What a Sphingomonadaceae STAS/SEC14 Domain Protein Asks of a Minibinder

A tryptophan on one helix is the landmark of this site on the target, a STAS/SEC14 domain-containing protein from Sphingomonadaceae. The same site holds a phenylalanine, several small side chains and some positively charged ones. A 65-residue minibinder was varied against it by a script, with each swap made in the best design so far, called the parent sequence. None of the structures or effects described here was tested by experiment; all are model predictions.

Target sequence: MIELKIDEPTGIIKAVGTGRWSIADVDAFFDKLEPIVANFRASGRPIRFLSDVTGADIQSPEVEARINAHSLQLHQPGDRSAVVVKNILHKAHARDAAVSPQAALFCSYSAAQTWLLAHDYKISA

Starting binder sequence: SRERIIAEAAPGSEFEKYQRLRRLLERVPAEDLLPIFREFVRRYPPDDDDAVDDLMIYIERRRAQ

Backbone model:
Amino acid sequence: MIELKIDEPTGIIKAVGTGRWSIADVDAFFDKLEPIVANFRASGRPIRFLSDVTGADIQSPEVEARINAHSLQLHQPGDRSAVVVKNILHKAHARDAAVSPQAALFCSYSAAQTWLLAHDYKISA
Amino acid sequence: SRERIIAEAAPGSEFEKYQRLRRLLERVPAEDLLPIFREFVRRYPPDDDDAVDDLMIYIERRRAQ
Repeated sequence: MIELKIDEPTGIIKAVGTGRWSIADVDAFFDKLEPIVANFRASGRPIRFLSDVTGADIQSPEVEARINAHSLQLHQPGDRSAVVVKNILHKAHARDAAVSPQAALFCSYSAAQTWLLAHDYKISA
Repeated sequence: SRERIIAEAAPGSEFEKYQRLRRLLERVPAEDLLPIFREFVRRYPPDDDDAVDDLMIYIERRRAQ
């Protein structure tokens, strides 16, 4: 199961993924995500995505490849994506499988959120 | 103080900053760790996501004790 919401105070688009997913689950998730991202871009809002998959299994190679295909198509320069994984072994797997290769990987949810917010810092004074 | 710790960790490369911050936080009370860390990352956002992750894992361990 994959849930999606917008954290309005921070502007972070948040996902929570649990268990094992089908291709249909992944496609349905990205079908929901795409118009949200399009709206943010049309409004000039930065894309900051936080995906909590600490409750998810390692997905099949086919599902991983489908996620990568969607992510690569959706990603643009300046977007920031953070994925929170269960442990160091899942972190190593995600790197080796190149799942969402443009995403930063974390075992700590708080680290991921801190990293996303820090990169929204405006240098203009 | 918070500013003192941040100032002591600030010199050097990204790697040196975060290694120094980790050492300095060892003497900081658990309740003060997160504010210092968040401010440091805001001022000196690292390219290396592992730097942030490793340090936050340390902080979470300290707060759980």

The starting binder met the target mainly through its fourth helix, with further contacts from helix 3 and the loop between them. Below, residues numbered 80 and above are the target's, and all others are the binder's.

Variant 1. Ala7Arg placed a long, positive side chain in helix 1, where the alanine had no stable contact with the target. The swap likely left complex formation unaffected, and it was not kept. The arginine found no partner either. Binder Pro45 gained packing against target His119, without evident benefit.

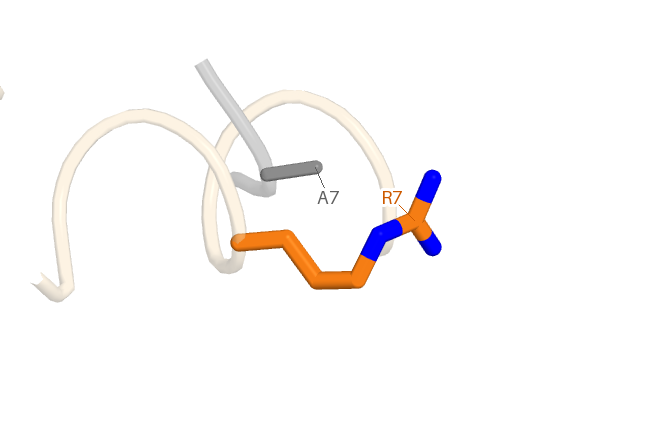
Ala7Arg, with the old side chain in gray and the new in orange; target residues, blue in these close-ups, are too distant to appear here. Each close-up shows one of several predicted models, with close polar atoms joined by dashes; the text counts only contacts that most of the models share.

Variant 2. Asp32Glu lengthened an acidic side chain in helix 3 that had no lasting contact with the target. The model reported essentially unaltered binding, so the parent sequence stayed. The variant could not be placed reliably on the target, which left no contacts to interpret.

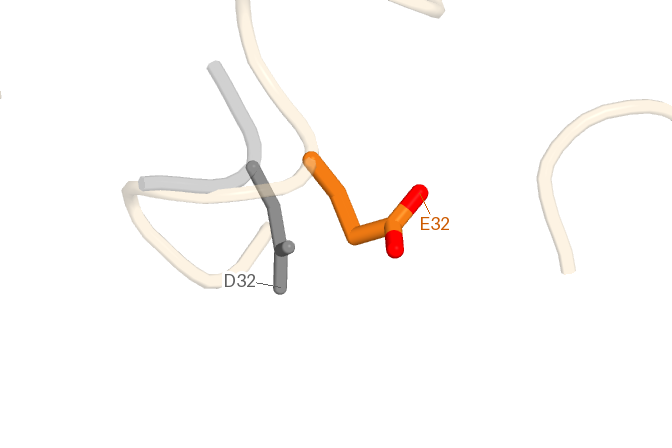
Asp32Glu, with no target residue near enough to be drawn.

Variant 3. Asp53Glu and Arg63Leu were made together in helix 4. Asp53 formed a salt bridge with target Lys91, lay against Phe106 and Cys107, and hydrogen-bonded to the backbone of Cys107 and Ser108, while Arg63 had no regular partner. The variant was expected to bind less tightly than the parent sequence and was dropped. Its position on the target was uncertain. Bonds to a backbone demand exact reach, so glutamate's extra methylene may have spoiled the fit, although neither swap was tested alone.

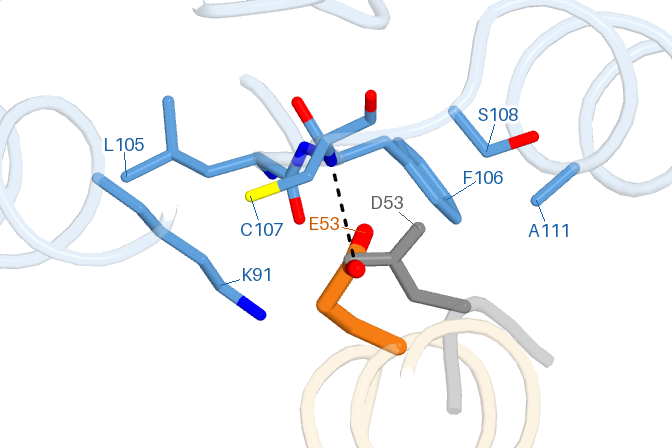
Asp53Glu beside target Lys91, Phe106, Cys107 and Ser108.

Variant 4. Val28Ile added one carbon to a loop residue that made no persistent target contact. The takeaway from the prediction was that binding improved, and this became the parent sequence. Ile28 did not engage the target either. Binder Pro45 settled against His119, but it had done so in variant 1 to no advantage, so the contacts did not explain the gain.

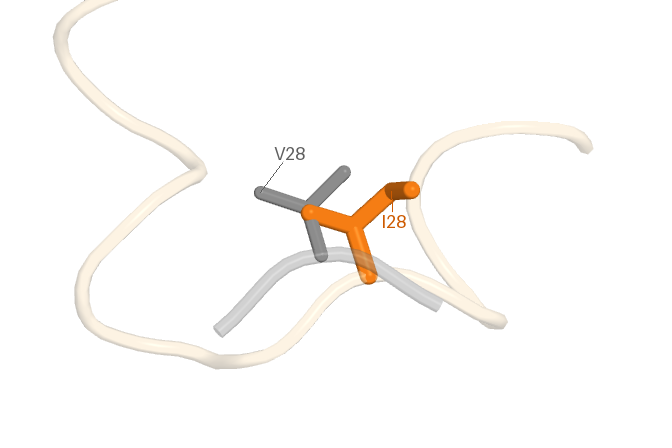
Val28Ile, with no target residue close enough to show.

Variant 5. Met56Gln put a polar amide in helix 4, where methionine rested on target Ser108, Ser110 and Ala111. The computed affinity trailed that of the parent sequence, and methionine stayed. No dependable structure of the complex emerged. A flexible, nonpolar side chain probably covered these small residues better than an amide, which is costly to pull out of water.

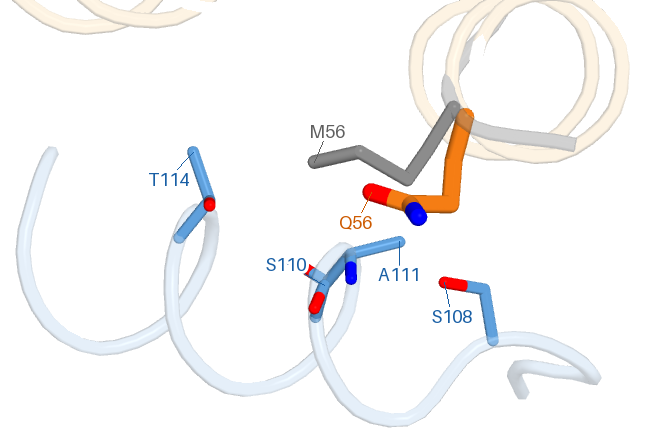
Met56Gln, overlaid on the parent's pose, with target Ser108, Ser110, Ala111 and Thr114.

Variant 6. Glu60Lys reversed the charge of a helix 4 residue that hydrogen-bonded to target Ser108. The swap was predicted to disfavor complex formation strongly and was discarded. The model could not settle on a placement. Glutamate can accept a hydrogen bond from serine whereas lysine's side chain can only donate, which may account for the loss.

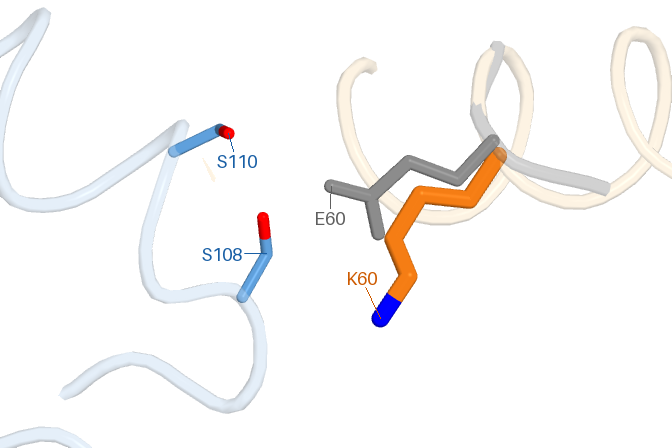
Glu60Lys, overlaid on the parent's pose, near target Ser108 and Ser110.

Variant 7. Ile57Thr was paired with Arg63Leu in helix 4. Ile57 only grazed target Cys107 and Ser108, and Arg63 had no stable contact. Model output indicated improved binding, and both swaps entered the parent sequence. Thr57 just brushed Ser108, and Leu63 had no partner. Elsewhere, binder Asp47 gained a salt bridge to Arg80 and a backbone hydrogen bond with Trp115, and Phe37 gained packing on Thr114. Asp49 lost its salt bridge to Arg95, and Val52 its contact with Trp115. Better anchoring of the loop may have outweighed those losses, but neither swap could be credited alone. The presence of Leu63 here did make Asp53Glu the likelier culprit in variant 3.

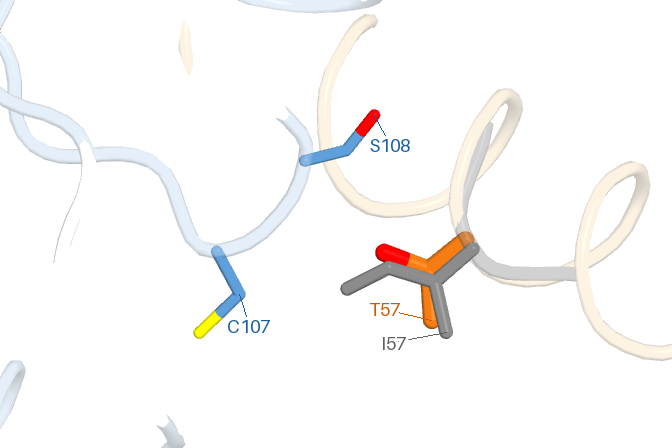
Ile57Thr next to target Cys107 and Ser108.

Variant 8. Glu60Leu replaced the hydrogen-bond partner of target Ser108 with a hydrocarbon side chain. The variant was expected to bind far less tightly than the parent sequence and was set aside. It yielded no trustworthy pose. Since leucine is neutral, the trouble in variant 6 probably went beyond lysine's positive charge to the loss of the carboxylate itself.

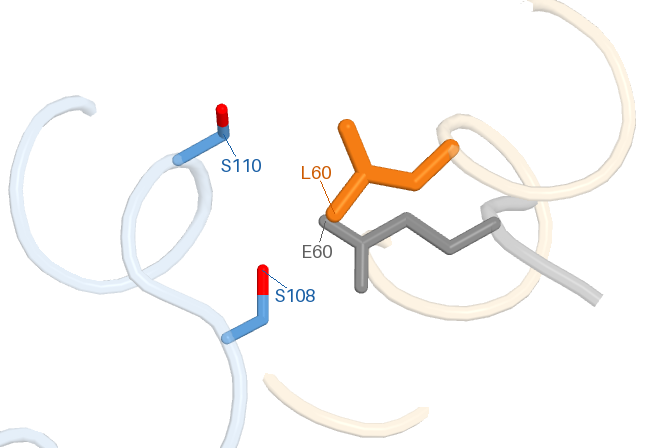
Glu60Leu with target Ser108 and Ser110.

Variant 9. Glu60Thr offered target Ser108 a hydroxyl group in place of the glutamate it had bonded to. Predicted binding deteriorated sharply, so Glu60 remained. The placement was again uncertain. Polarity alone seemed insufficient: threonine is uncharged, may be too short to reach, and sits less comfortably in a helix.

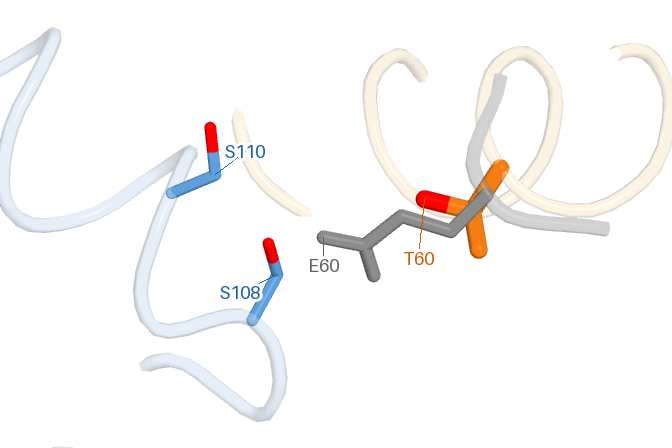
Glu60Thr with target Ser108 and Ser110.

Variant 10. Arg38Leu exchanged a charged helix 3 residue, which had no consistent target contact, for a nonpolar one. The modelled affinity far exceeded that of the parent sequence, and the swap was carried forward. Leu38 lightly touched target Thr114, while binder Val52 regained Trp115 and Phe37 lost Thr114. Leucine may have helped seat the helices, or removing a positive charge may have suited a site rich in basic residues. The modest contact changes did not fully explain so large a gain.

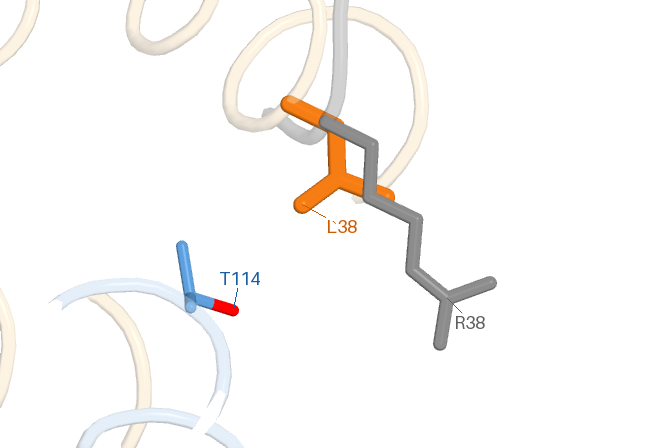
Arg38Leu near target Thr114.

Variant 11. Asp50Leu removed a helix 4 carboxylate that formed salt bridges with both Lys91 and Arg95 of the target. In the model this heavily disfavored complex formation, and it was rejected. No reliable pose was found. Leucine resembles aspartate in shape but cannot pair with either basic residue, so the missing charge was the likely cause.

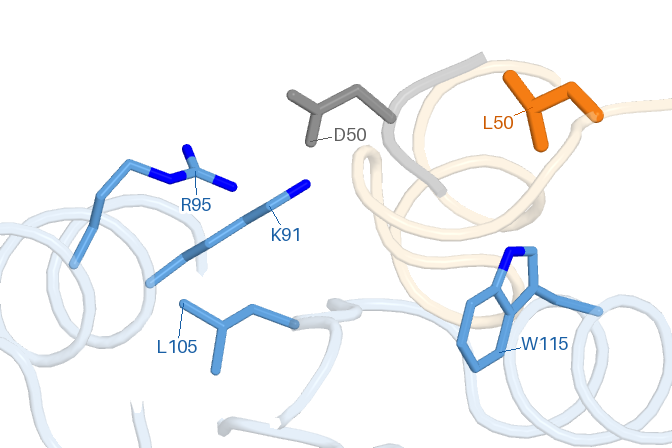
Asp50Leu, overlaid on the parent's pose, with target Lys91, Arg95, Leu105 and Trp115.

Variant 12. Asp49Ala and Met56Gly trimmed two side chains in helix 4. Asp49 lay against target Ala104, Phe106 and Trp115 and hydrogen-bonded to the Leu105 backbone, while Met56 covered Ser110 and Ala111. The model reported severely impaired binding, and neither swap was kept. Ala49 retained only Phe106, and Gly56 scarcely reached Ser108 and Ala111. In the binder's loop, Pro45 lost His119 and Asp47 lost its bonds to Arg80 and Trp115, although Phe37 gained packing on Ala111 and Glu60 on Ser108. Glycine both removes packing surface and loosens a helix, but this variant alone could not apportion the blame.

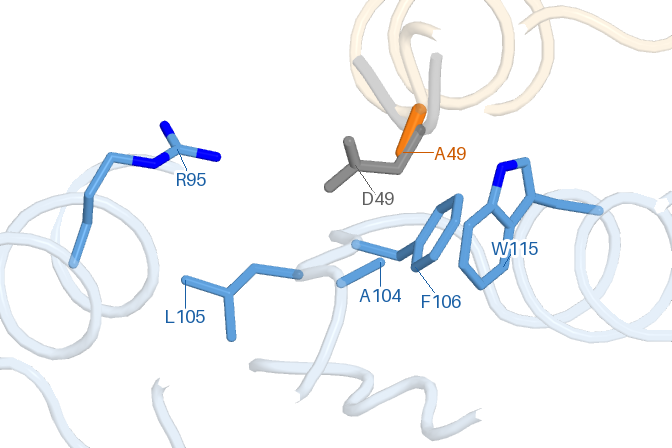
Asp49Ala among target Arg95, Ala104, Leu105, Phe106 and Trp115.

Variant 13. Val52Ile slightly enlarged a helix 4 residue nestled against target Ala111, Thr114 and Trp115. The variant was predicted to bind much less tightly than the parent sequence, so valine stayed. Ile52 kept Ala111 and Trp115 but not Thr114. Binder Val41 lost Ala118, and Asp49 lost Trp115 while recovering its salt bridge to Arg95. The space was apparently so snug that one extra carbon displaced neighboring contacts.

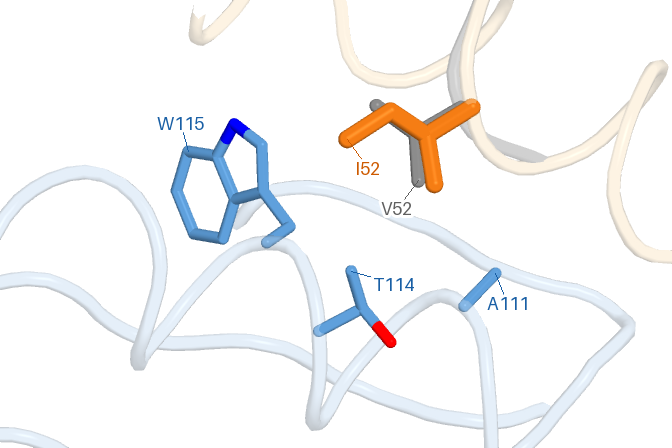
Val52Ile with target Ala111, Thr114 and Trp115.

Variant 14. Glu60Lys was tried again, now in a parent sequence carrying Leu38, Thr57 and Leu63, where Glu60 still bonded to target Ser108. The computed takeaway was that binding deteriorated greatly, and the swap was dropped. The binder adopted a different pose, with Lys60 packed against and hydrogen-bonded to target Tyr121. That new bond probably reflected the loss of the original arrangement and did not make up for it.

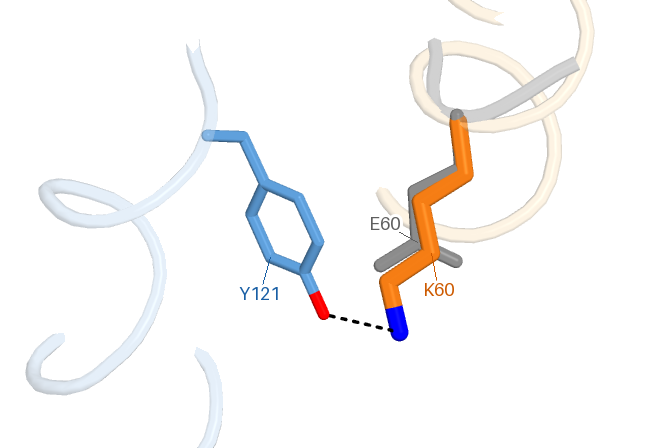
Glu60Lys and target Tyr121, with the parent binder overlaid on the variant's pose.

Variant 15. Asp50Tyr put an aromatic ring where aspartate bridged target Lys91 and Arg95. The predicted affinity fell far behind that of the parent sequence, which was retained. The binder sat differently on the target, and Tyr50 made no lasting contact. As with leucine, the simplest reading was that this position needed its negative charge.

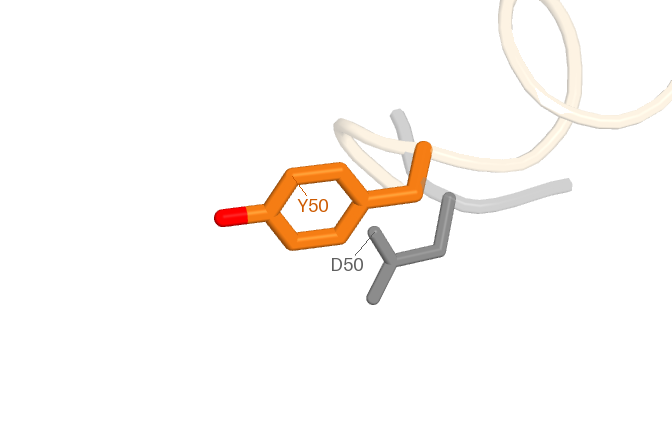
Asp50Tyr, with the parent binder overlaid on the variant's pose and no target residue within drawing range.

Variant 16. Asp49Ala was made alone, removing the side chain that bonded to the target's Leu105 backbone and touched Ala104, Phe106 and Trp115. It likely left complex formation about the same, and the parent sequence kept its aspartate. Ala49 still lay against Phe106 and Trp115, so the hydrogen bond appeared dispensable. This pointed to Met56Gly, alone or in combination, as the source of the loss in variant 12.

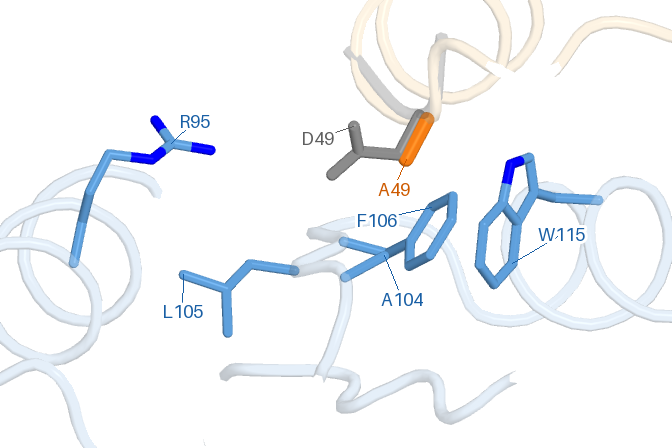
Asp49Ala beside target Arg95, Ala104, Leu105, Phe106 and Trp115.

Variant 17. Pro45Asp altered the loop between helices 3 and 4, where proline leaned on target Ala118 and His119. Model output showed greatly impaired binding, and proline stayed. The complex had no well-defined arrangement. Proline probably supplied both a nonpolar surface and a rigid loop shape, and aspartate would offer neither.

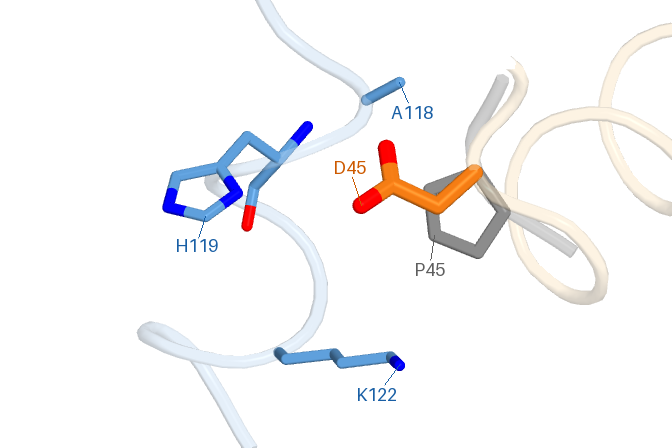
Pro45Asp near target Ala118, His119 and Lys122.

Variant 18. Val52Phe introduced a large ring where valine met target Ala111, Thr114 and Trp115. The variant was expected to bind far more weakly than the parent sequence and was not kept. It could not be positioned with confidence. Taken with the isoleucine result, this suggested that size limited this position, even with a tryptophan nearby for a ring to stack on.

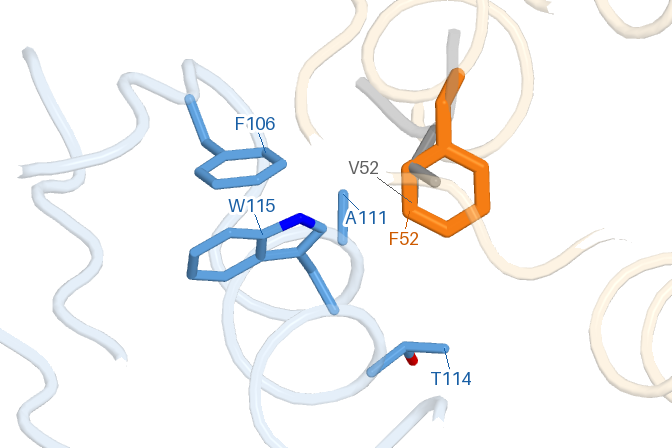
Val52Phe with target Phe106, Ala111, Thr114 and Trp115.

Variant 19. Val41Ala shortened a helix 3 side chain that rested against target Thr114 and Ala118. Predicted binding deteriorated steeply, and valine was retained. Ala41 only skimmed Thr114. Binder Val52 lost Thr114 and Trp115, and Asp49 lost its bond to Leu105, while Phe37 picked up Thr114 and Pro46 picked up Ala118. Valine's two methyl groups seemed to support the packing of both binder helices against the target helix.

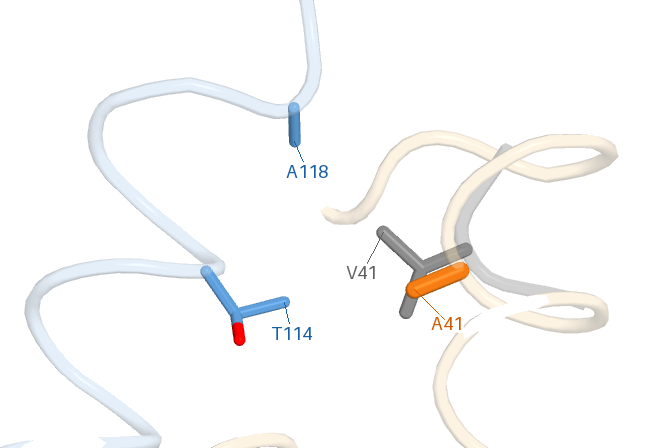
Val41Ala with target Thr114 and Ala118.

The best design overall was variant 10, which carried Val28Ile, Arg38Leu, Ile57Thr and Arg63Leu and was predicted to bind far better than the starting binder, with a confidently modelled interface.

Final binder sequence: SRERIIAEAAPGSEFEKYQRLRRLLERIPAEDLLPIFLEFVRRYPPDDDDAVDDLMTYIERRLAQ

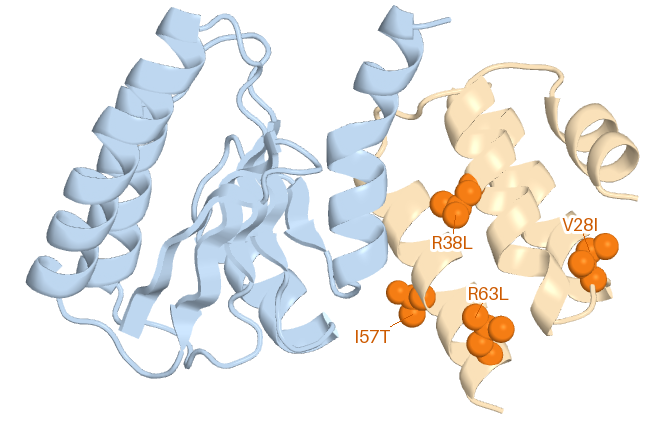
The final complex, with the target in pale blue, the binder in pale orange and the side chains that differ from the start as orange spheres.

For this target, the predictions favored a row of acidic side chains along binder helix 4: Asp50 for target Lys91 and Arg95, Asp53 for Lys91 and the backbone of Cys107 and Ser108, and Glu60 for Ser108. Beside them they favored closely fitted nonpolar residues along the target's tryptophan-bearing helix, with Val52 at Ala111, Thr114 and Trp115, Val41 at Thr114 and Ala118, and Met56 over Ser110 and Ala111. In the binder's loop, Pro45 met Ala118 and His119, and Asp47 paired with Arg80. Position 49 tolerated alanine despite its place in the interface.

The changes to avoid, by the same predictions, were removing the negative charge at 50 or 60, enlarging Val52, shrinking Val41, putting aspartate at 45 or glutamine at 56, and probably lengthening Asp53 or placing glycine at 56. Every predicted gain came from positions with little or no direct target contact, so the model favored keeping the central contacts and varying the residues around them.